# Nanobody mutations against a Spirochaetota PilT protein domain protein

Target, the PilT protein domain protein: MTDKIIFLDTNILVYANDNAYPEKQKIARNYIREVIITGNGYISTQVLAEFWVTVTQKLPTCLSQDLAREQISLFSNFHIIPVEYPTILEAIRLQERYQISFWDAQIIASALQVNATVLLTEDLQHGLSINSITIQNPFL

Starting nanobody: QLQLVESGGGLVQAGGSMRLSCAASGSISLYAIGWHRQAPGKQRELVAAIFDGSTYYDDSVKGRFTISRDNTKNTVYLQMNSLKVEDTAVYYCARVKGYNSPRGYWGQGTQVTVSS

Folding the sequences together gives this model.
Amino acid sequence: MTDKIIFLDTNILVYANDNAYPEKQKIARNYIREVIITGNGYISTQVLAEFWVTVTQKLPTCLSQDLAREQISLFSNFHIIPVEYPTILEAIRLQERYQISFWDAQIIASALQVNATVLLTEDLQHGLSINSITIQNPFL
Amino acid sequence: QLQLVESGGGLVQAGGSMRLSCAASGSISLYAIGWHRQAPGKQRELVAAIFDGSTYYDDSVKGRFTISRDNTKNTVYLQMNSLKVEDTAVYYCARVKGYNSPRGYWGQGTQVTVSS
Repeated sequence: MTDKIIFLDTNILVYANDNAYPEKQKIARNYIREVIITGNGYISTQVLAEFWVTVTQKLPTCLSQDLAREQISLFSNFHIIPVEYPTILEAIRLQERYQISFWDAQIIASALQVNATVLLTEDLQHGLSINSITIQNPFL
Repeated sequence: QLQLVESGGGLVQAGGSMRLSCAASGSISLYAIGWHRQAPGKQRELVAAIFDGSTYYDDSVKGRFTISRDNTKNTVYLQMNSLKVEDTAVYYCARVKGYNSPRGYWGQGTQVTVSS
């Protein structure tokens, strides 16, 4: 069993459900399977909320609510952590220090909370280090 | 809430074979399911897992154990061959993420005893 702790940003889960980008969809689905089978995958309640809004309201072809609920159930294979008061304080500090959006900072704060070594996302520069976390864009 | 119940354990001689069964109360197709074991005085460890056509095996059991599932029967199996005394443990069937969680569901398990 690997000890690598991997935190997934919302866009990874969204691409796994976005038929408009079939190559990224395939890549995202493969990563999700690999991460789940090792038991070291983490997401937050922010990720779940953003996923729901995005796939039901914002995609070129949205998922039905039934299919989106099924995906939420599948994501229960990840460790799901809540965003809490200390998470928000850390997000504010990270936003100031790194000049990133608050929402990206809150994702990173959640990843720090679980001692993640990797954050999988398209939205931040691949290879960037924030504290002990390496940003990895799986689509490059 | 998915319930998982283990069966199939018992006493077997070293070199022998045994199959464990994990019966689920509902569909298992969306879930990563694993077999874990706990030997006396040791921590519980993930031995094998299955999710969406992919499998995982701990190095200590590769080539000897095979995990499989039957979605029509909502059952996960662990085929154990070439058993060794060190495989003696209580074996538990559970969702993969739960092995590291203090709130993870654990059944009573099924005892596997390998005699020399």

The site comprised the target's helical residues R33, I36, I37, T38, E70, S73, L74, S76 and N77, loop residues G39 and F78, and strand residue H79. Numbering is sequential along each chain, not an antibody scheme. All structures, and all gains or losses in binding, were computed rather than measured.

In the starting binder's CDR1, L30 lay against target E70, and the backbones of L30 and A32 hydrogen-bonded to target N77. In CDR2, A49 met target I37, F51 covered target R33, I36 and I37, and D52 formed a salt bridge with target R33. In CDR3, R95 hydrogen-bonded to target S76 and N77, while K97 bonded to the target's S76 backbone and lay along its S76, N77 and H79.

Each trial mutated the best binder so far, the incumbent.

## Trial 1: F51V and V96Y

F51V with V96Y versus the incumbent, in predicted binding: advantage to the incumbent. F51 had covered target R33, I36 and I37, while V96 had only grazed target residues 36–39. The variant could not be placed reliably. Valine may have been too short or tyrosine too bulky, but their effects were not separated.

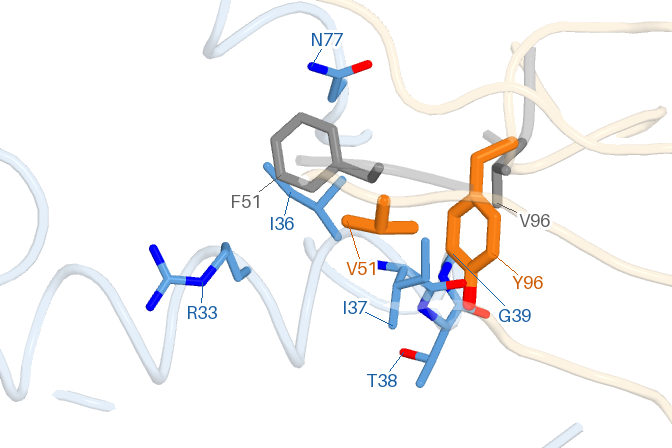
F51V and V96Y overlaid on the incumbent's pose, with old side chains gray, new ones orange and target residues, including R33, I36 and I37, blue. In every panel, a dashed line is a polar contact in that particular model; some don't hold up in repeat predictions, and the text doesn't count them.

## Trial 2: F51Y and R95L

F51Y with R95L weakened predicted affinity. No dependable pose emerged, leaving the new contacts unknown. Leucine cannot reproduce the side-chain hydrogen bonds from R95 to target S76 and N77, and tyrosine added a hydroxyl to a ring that had faced target I36 and I37. Either could have hurt.

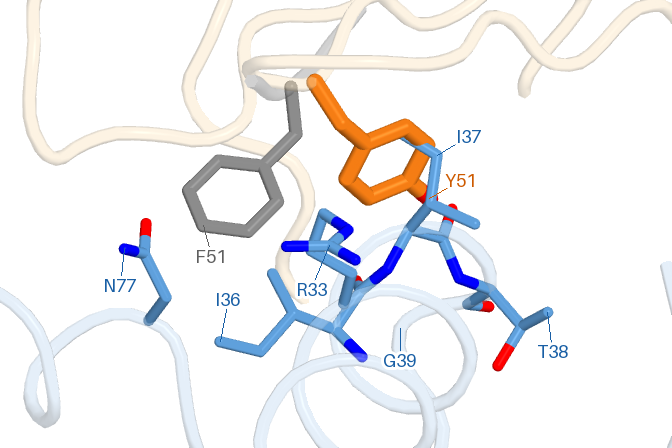
F51Y overlaid on the incumbent's pose, near target R33, I36 and I37.

## Trial 3: L30Q and D52W

Relative to the incumbent, L30Q and D52W made a poorer predicted binder. L30 had rested against target E70, and D52 had paired with target R33. The mutations made the first more polar and the second bulky and neutral, but the variant's placement was too uncertain to explain the loss.

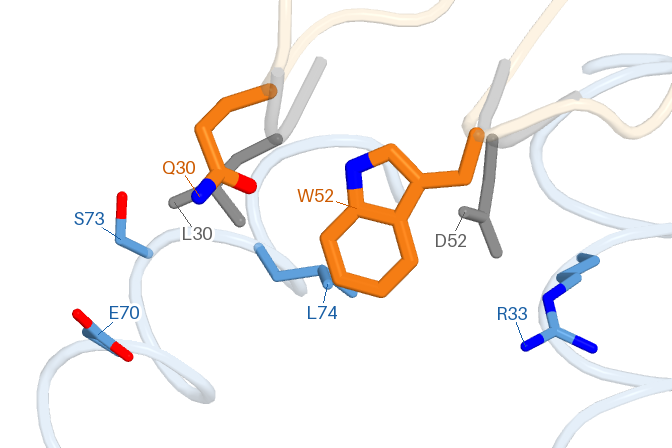
L30Q and D52W with target R33, E70, S73 and L74.

## Trial 4: L30Y and F51H

With L30Y and F51H, the modeled complex seemed more loosely bound. It lacked a trustworthy pose. Histidine is more polar than phenylalanine and plausibly suited target I36 and I37 less well, although the larger side chain beside target E70 could also have contributed.

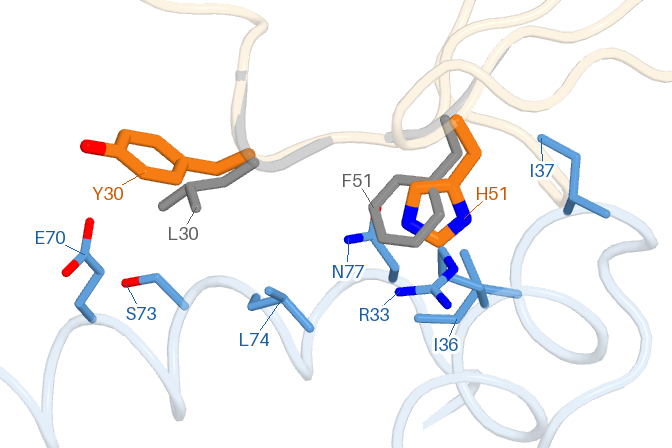
L30Y and F51H overlaid on the incumbent's pose, near target I36, I37, E70 and L74.

## Trial 5: F51L and Y56V

When F51L and Y56V were modeled, the complex was about as stable as before, and the incumbent stayed. L51 kept target R33 and I36 but lost I37. V56 settled against target M1 and I37, where Y56 had only brushed the latter. One hydrophobic contact may have compensated for another.

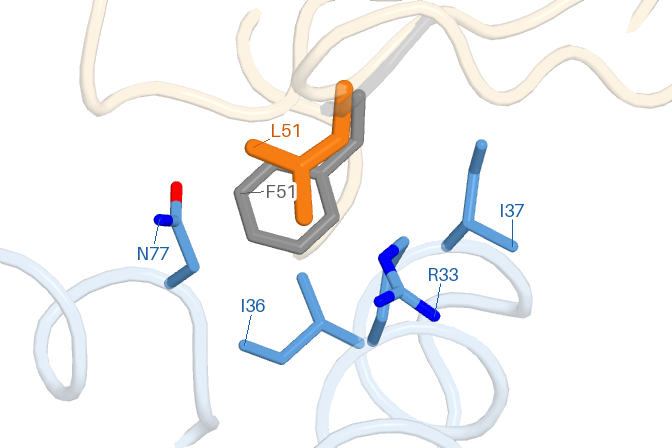
F51L with target R33, I36, I37 and N77.

## Trial 6: D52L

D52L versus the incumbent, in predicted binding: advantage to the variant, which became the incumbent. The salt bridge to target R33 disappeared, and L52 only skimmed target R33 and L74, so the contacts did not explain the gain. Perhaps the bridge had not repaid the cost of stripping water from the aspartate.

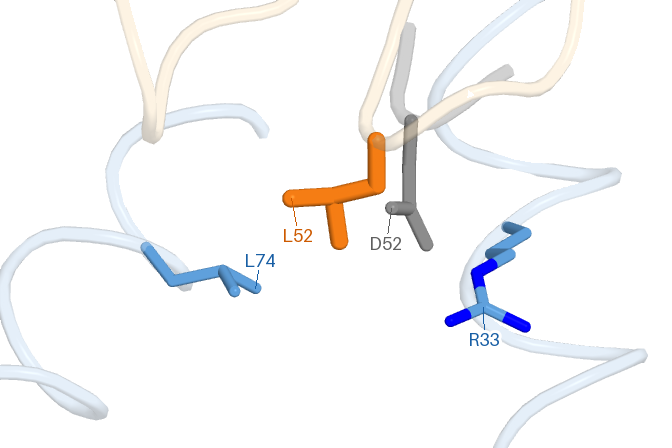
D52L with target R33 and L74.

## Trial 7: Y31L and S101E

Y31L with S101E improved predicted affinity, and both were carried forward. Y31 had lightly touched target S73, S76 and N77, whereas L31 grazed only N77. Neither S101 nor E101 held a steady target contact, and binder L30 lost its contact with target E70. These changes offered no clear explanation, and neither mutation could be credited alone.

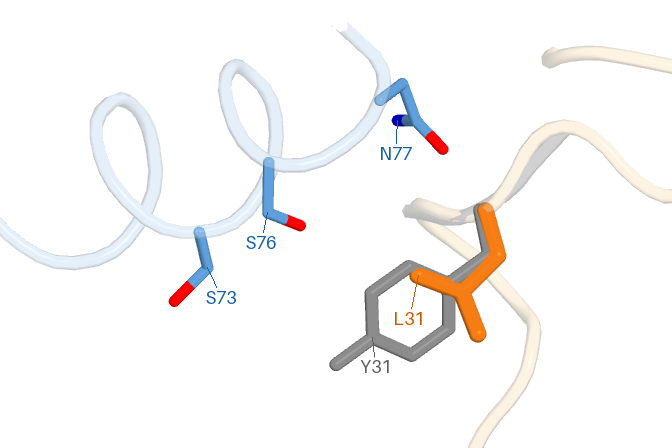
Y31L with target S73, S76 and N77.

## Trial 8: N100Y

N100Y made a poorer predicted binder than the incumbent. N100 had scarcely reached target H79, while Y100 lay against target G39, N40 and H79. The added contact did not account for the loss, though covering polar groups or straining CDR3 could have outweighed it.

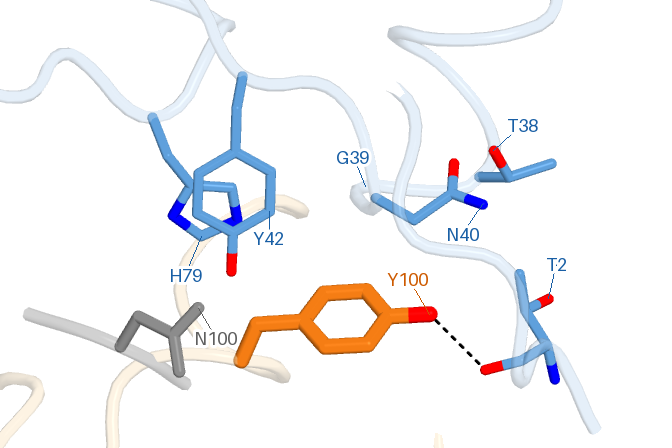
N100Y with target residues including G39, N40 and H79.

## Trial 9: R95S

When R95S was modeled, the complex was destabilized. R95 had hydrogen-bonded to target S76, including its backbone, and to target N77. S95 made no lasting contact, presumably because serine was too short to span the gap. A new contact between binder L46 and target T38 did not make up the difference.

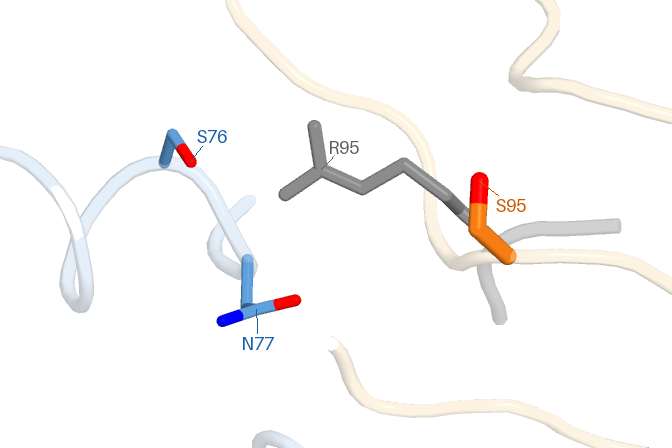
R95S with target S76 and N77.

## Trial 10: A32F and A49W

With A32F and A49W, the modeled complex seemed far more loosely bound. F32 kept its backbone bond to target N77 and reached target I36 and I37, while W49 still met I37. Binder L30 and S54 gained contacts, but Y56 lost target I37, and K97 lost its hold on the target's S76 backbone and N77. The added bulk probably disturbed the fit nearby.

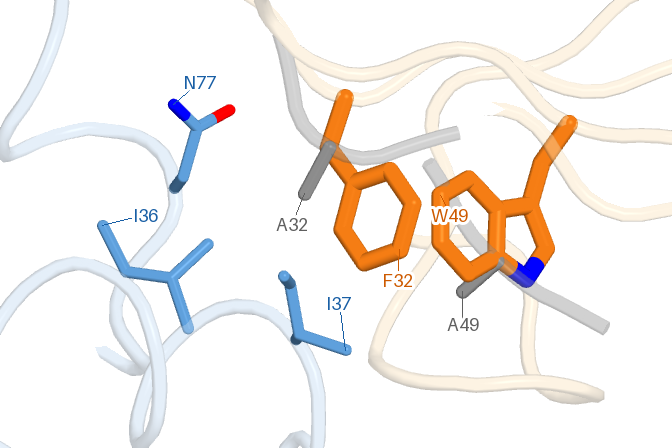
A32F and A49W with target I36, I37 and N77.

## Trial 11: L52R and Y56K

L52R with Y56K versus the incumbent, in predicted binding: advantage to the variant, and both mutations were kept. R52 only brushed target L74. Y56 had lain against target I37 and T38; K56 retained I37 and hydrogen-bonded to T38, a good match for lysine's greasy stem and polar tip. Binder L30 regained target E70, and binder S54 met target R33. The new hydrogen bond may have helped, but Y56K was not tested alone.

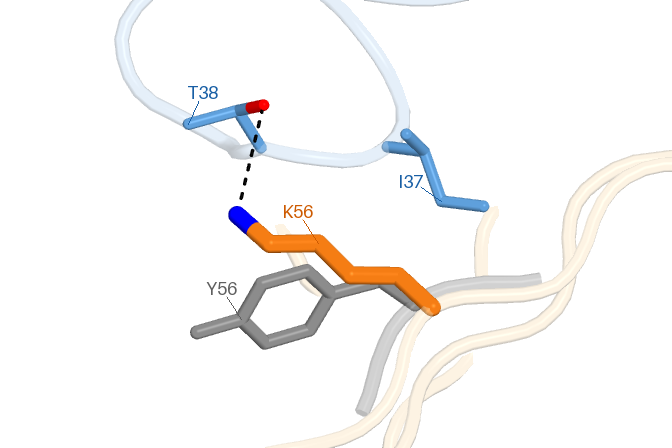
Y56K with target I37 and T38.

## Trial 12: R52W and K97S

R52W with K97S lowered predicted affinity. W52 made fuller contact with target L74. S97 stayed against target H79 and bonded to the target's N77 backbone, but gave up the bonds to target S76 and H79. Binder A49 and Y99 gained contacts, while L30 lost target E70. Losing lysine's reach was a plausible cause, though tryptophan could have shared the blame.

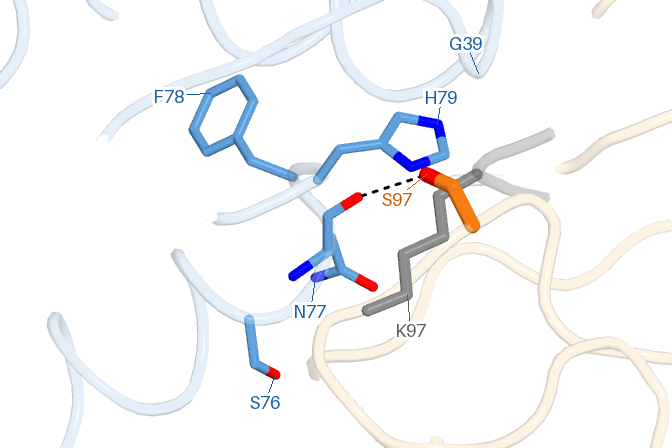
K97S with target residues including S76, N77 and H79.

## Trial 13: L31F and V96I

Relative to the incumbent, L31F and V96I gave a weaker predicted binder. Position 31 remained peripheral. I96 pressed against target I37, which V96 had only grazed, and binder A49 and Y99 gained contacts. However, binder F51 and K56 both lost target I37, suggesting that new contacts had displaced more useful ones.

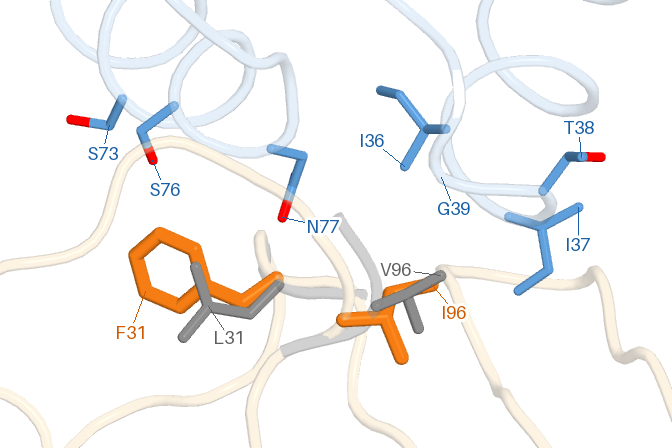
V96I and L31F with target residues including I37, S76 and N77.

## Trial 14: A32S

With A32S, the modeled complex seemed far more loosely bound. The backbone bond to target N77 survived, but the pose shifted, and binder K97 lost its bond to the target's S76 backbone and its contact with N77. Serine adds only a hydroxyl, so this position apparently had little tolerance for extra size or polarity. The variant containing A32F had lost the same K97 contacts.

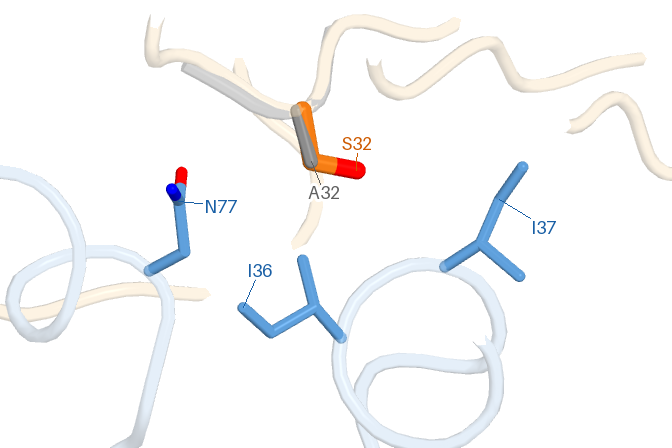
A32S with target I36, I37 and N77.

## Trial 15: L30R and L31Y

Modeling L30R with L31Y gave a less stable complex. R30 kept the backbone bond to target N77 but exchanged leucine's contacts with target E70 and L74 for contact and a hydrogen bond with target S73. Y31, like L31, only skimmed target S76 and N77. Lost nonpolar contact may have mattered, but L31Y also reversed part of trial 7.

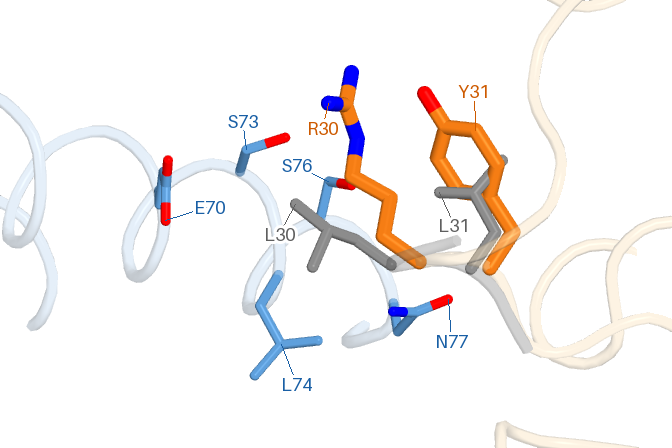
L30R and L31Y with target E70, S73, L74, S76 and N77.

## Trial 16: L31H and A49R

L31H with A49R versus the incumbent, in predicted binding: a large advantage to the incumbent. L31 had been in marginal contact with target S76 and N77, as had A49 with target I37. No reliable pose was found. A long, charged side chain beside hydrophobic I37 was a reasonable suspect, though it was not isolated.

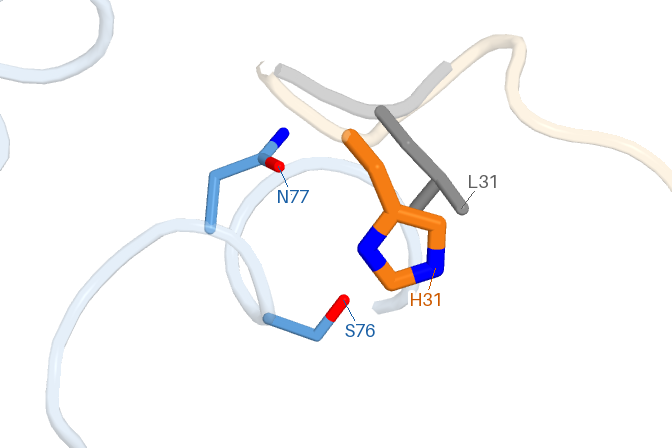
L31H overlaid on the incumbent's pose, near target S76 and N77.

## Trial 17: F51I and R95I

F51I with R95I sharply weakened predicted affinity. F51 had spanned target R33, I36, I37 and L74, and R95 had bonded to target S76 and N77. The new contacts could not be established, but isoleucine offers neither a broad ring nor side-chain hydrogen bonds, so both anchors may have suffered.

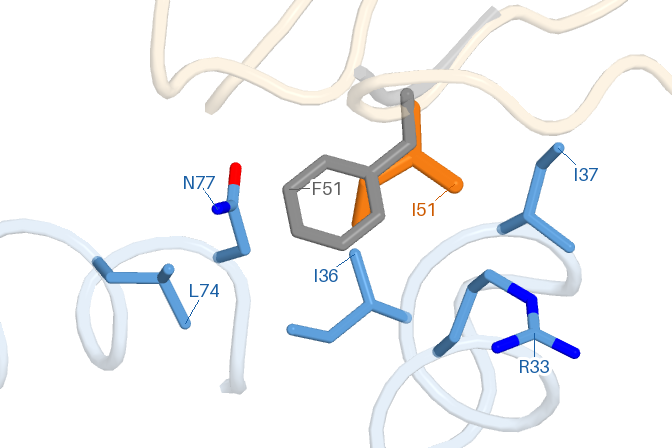
F51I overlaid on the incumbent's pose, near target R33, I36, I37 and L74.

## Trial 18: R95N and K97S

R95N and K97S made a poorer predicted binder than the incumbent. N95 still hydrogen-bonded to target N77, and S97 kept its contact and backbone bond with target H79, but neither bonded to target S76. Binder A32 and V96 gained contacts, while S54 lost its contact with target R33. The shorter side chains probably lacked the necessary reach.

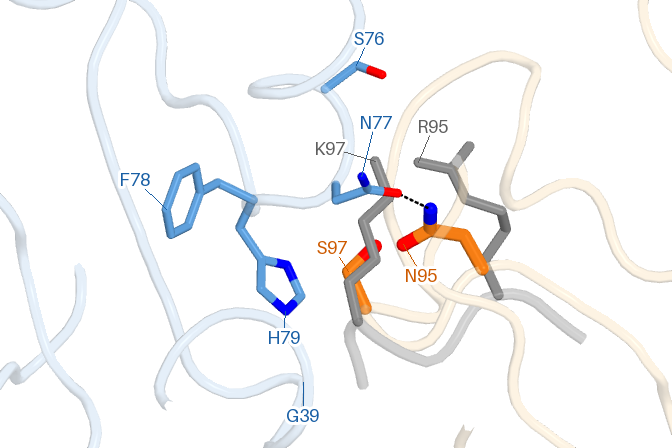
R95N and K97S with target residues including S76, N77 and H79.

## The best design and what this target wanted

The trial 11 variant ranked highest, with far better predicted binding than the start and a confidently modeled interface. It carried Y31L, D52R (by way of leucine), Y56K and S101E.

Final sequence: QLQLVESGGGLVQAGGSMRLSCAASGSISLLAIGWHRQAPGKQRELVAAIFRGSTKYDDSVKGRFTISRDNTKNTVYLQMNSLKVEDTAVYYCARVKGYNEPRGYWGQGTQVTVSS

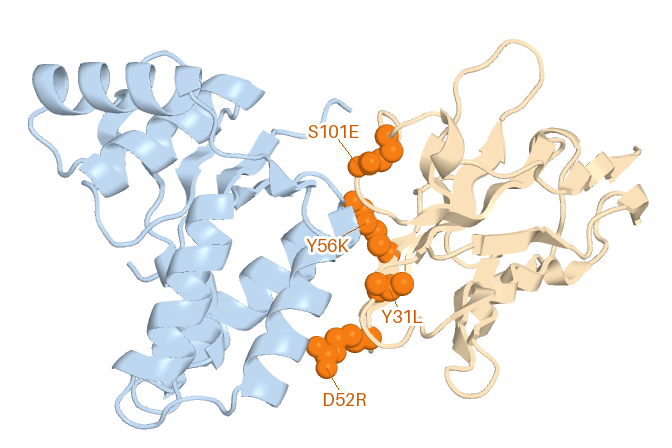
The whole final complex, with the target pale blue, the binder pale orange and side chains that differ from the start as orange spheres.

The predictions favored long hydrogen-bond donors, binder R95 and K97, facing target S76, N77 and H79. Every variant that shortened either fared worse, although only position 95 was tested alone. The backbones of binder L30 and A32 also held target N77, and binder E101 bonded to target H79 in the final model.

Alongside this polar network, they favored hydrophobic cover: binder F51 across target R33, I36, I37 and L74, and binder L30 against target E70 and L74. Leucine at 51 was tolerated together with Y56V. Binder K56 combined contact with target I37 and a bond to target T38, while binder S54 bonded to target R33. Position 52 did not need its salt bridge.

The predictions argued for keeping alanine at binder position 32, where even serine was very costly, and probably at 49, where large replacements appeared only in paired mutations. They also argued against adding bulk at 96 or 100 merely to gain contact, since variants that touched more of the target there still had weaker predicted binding.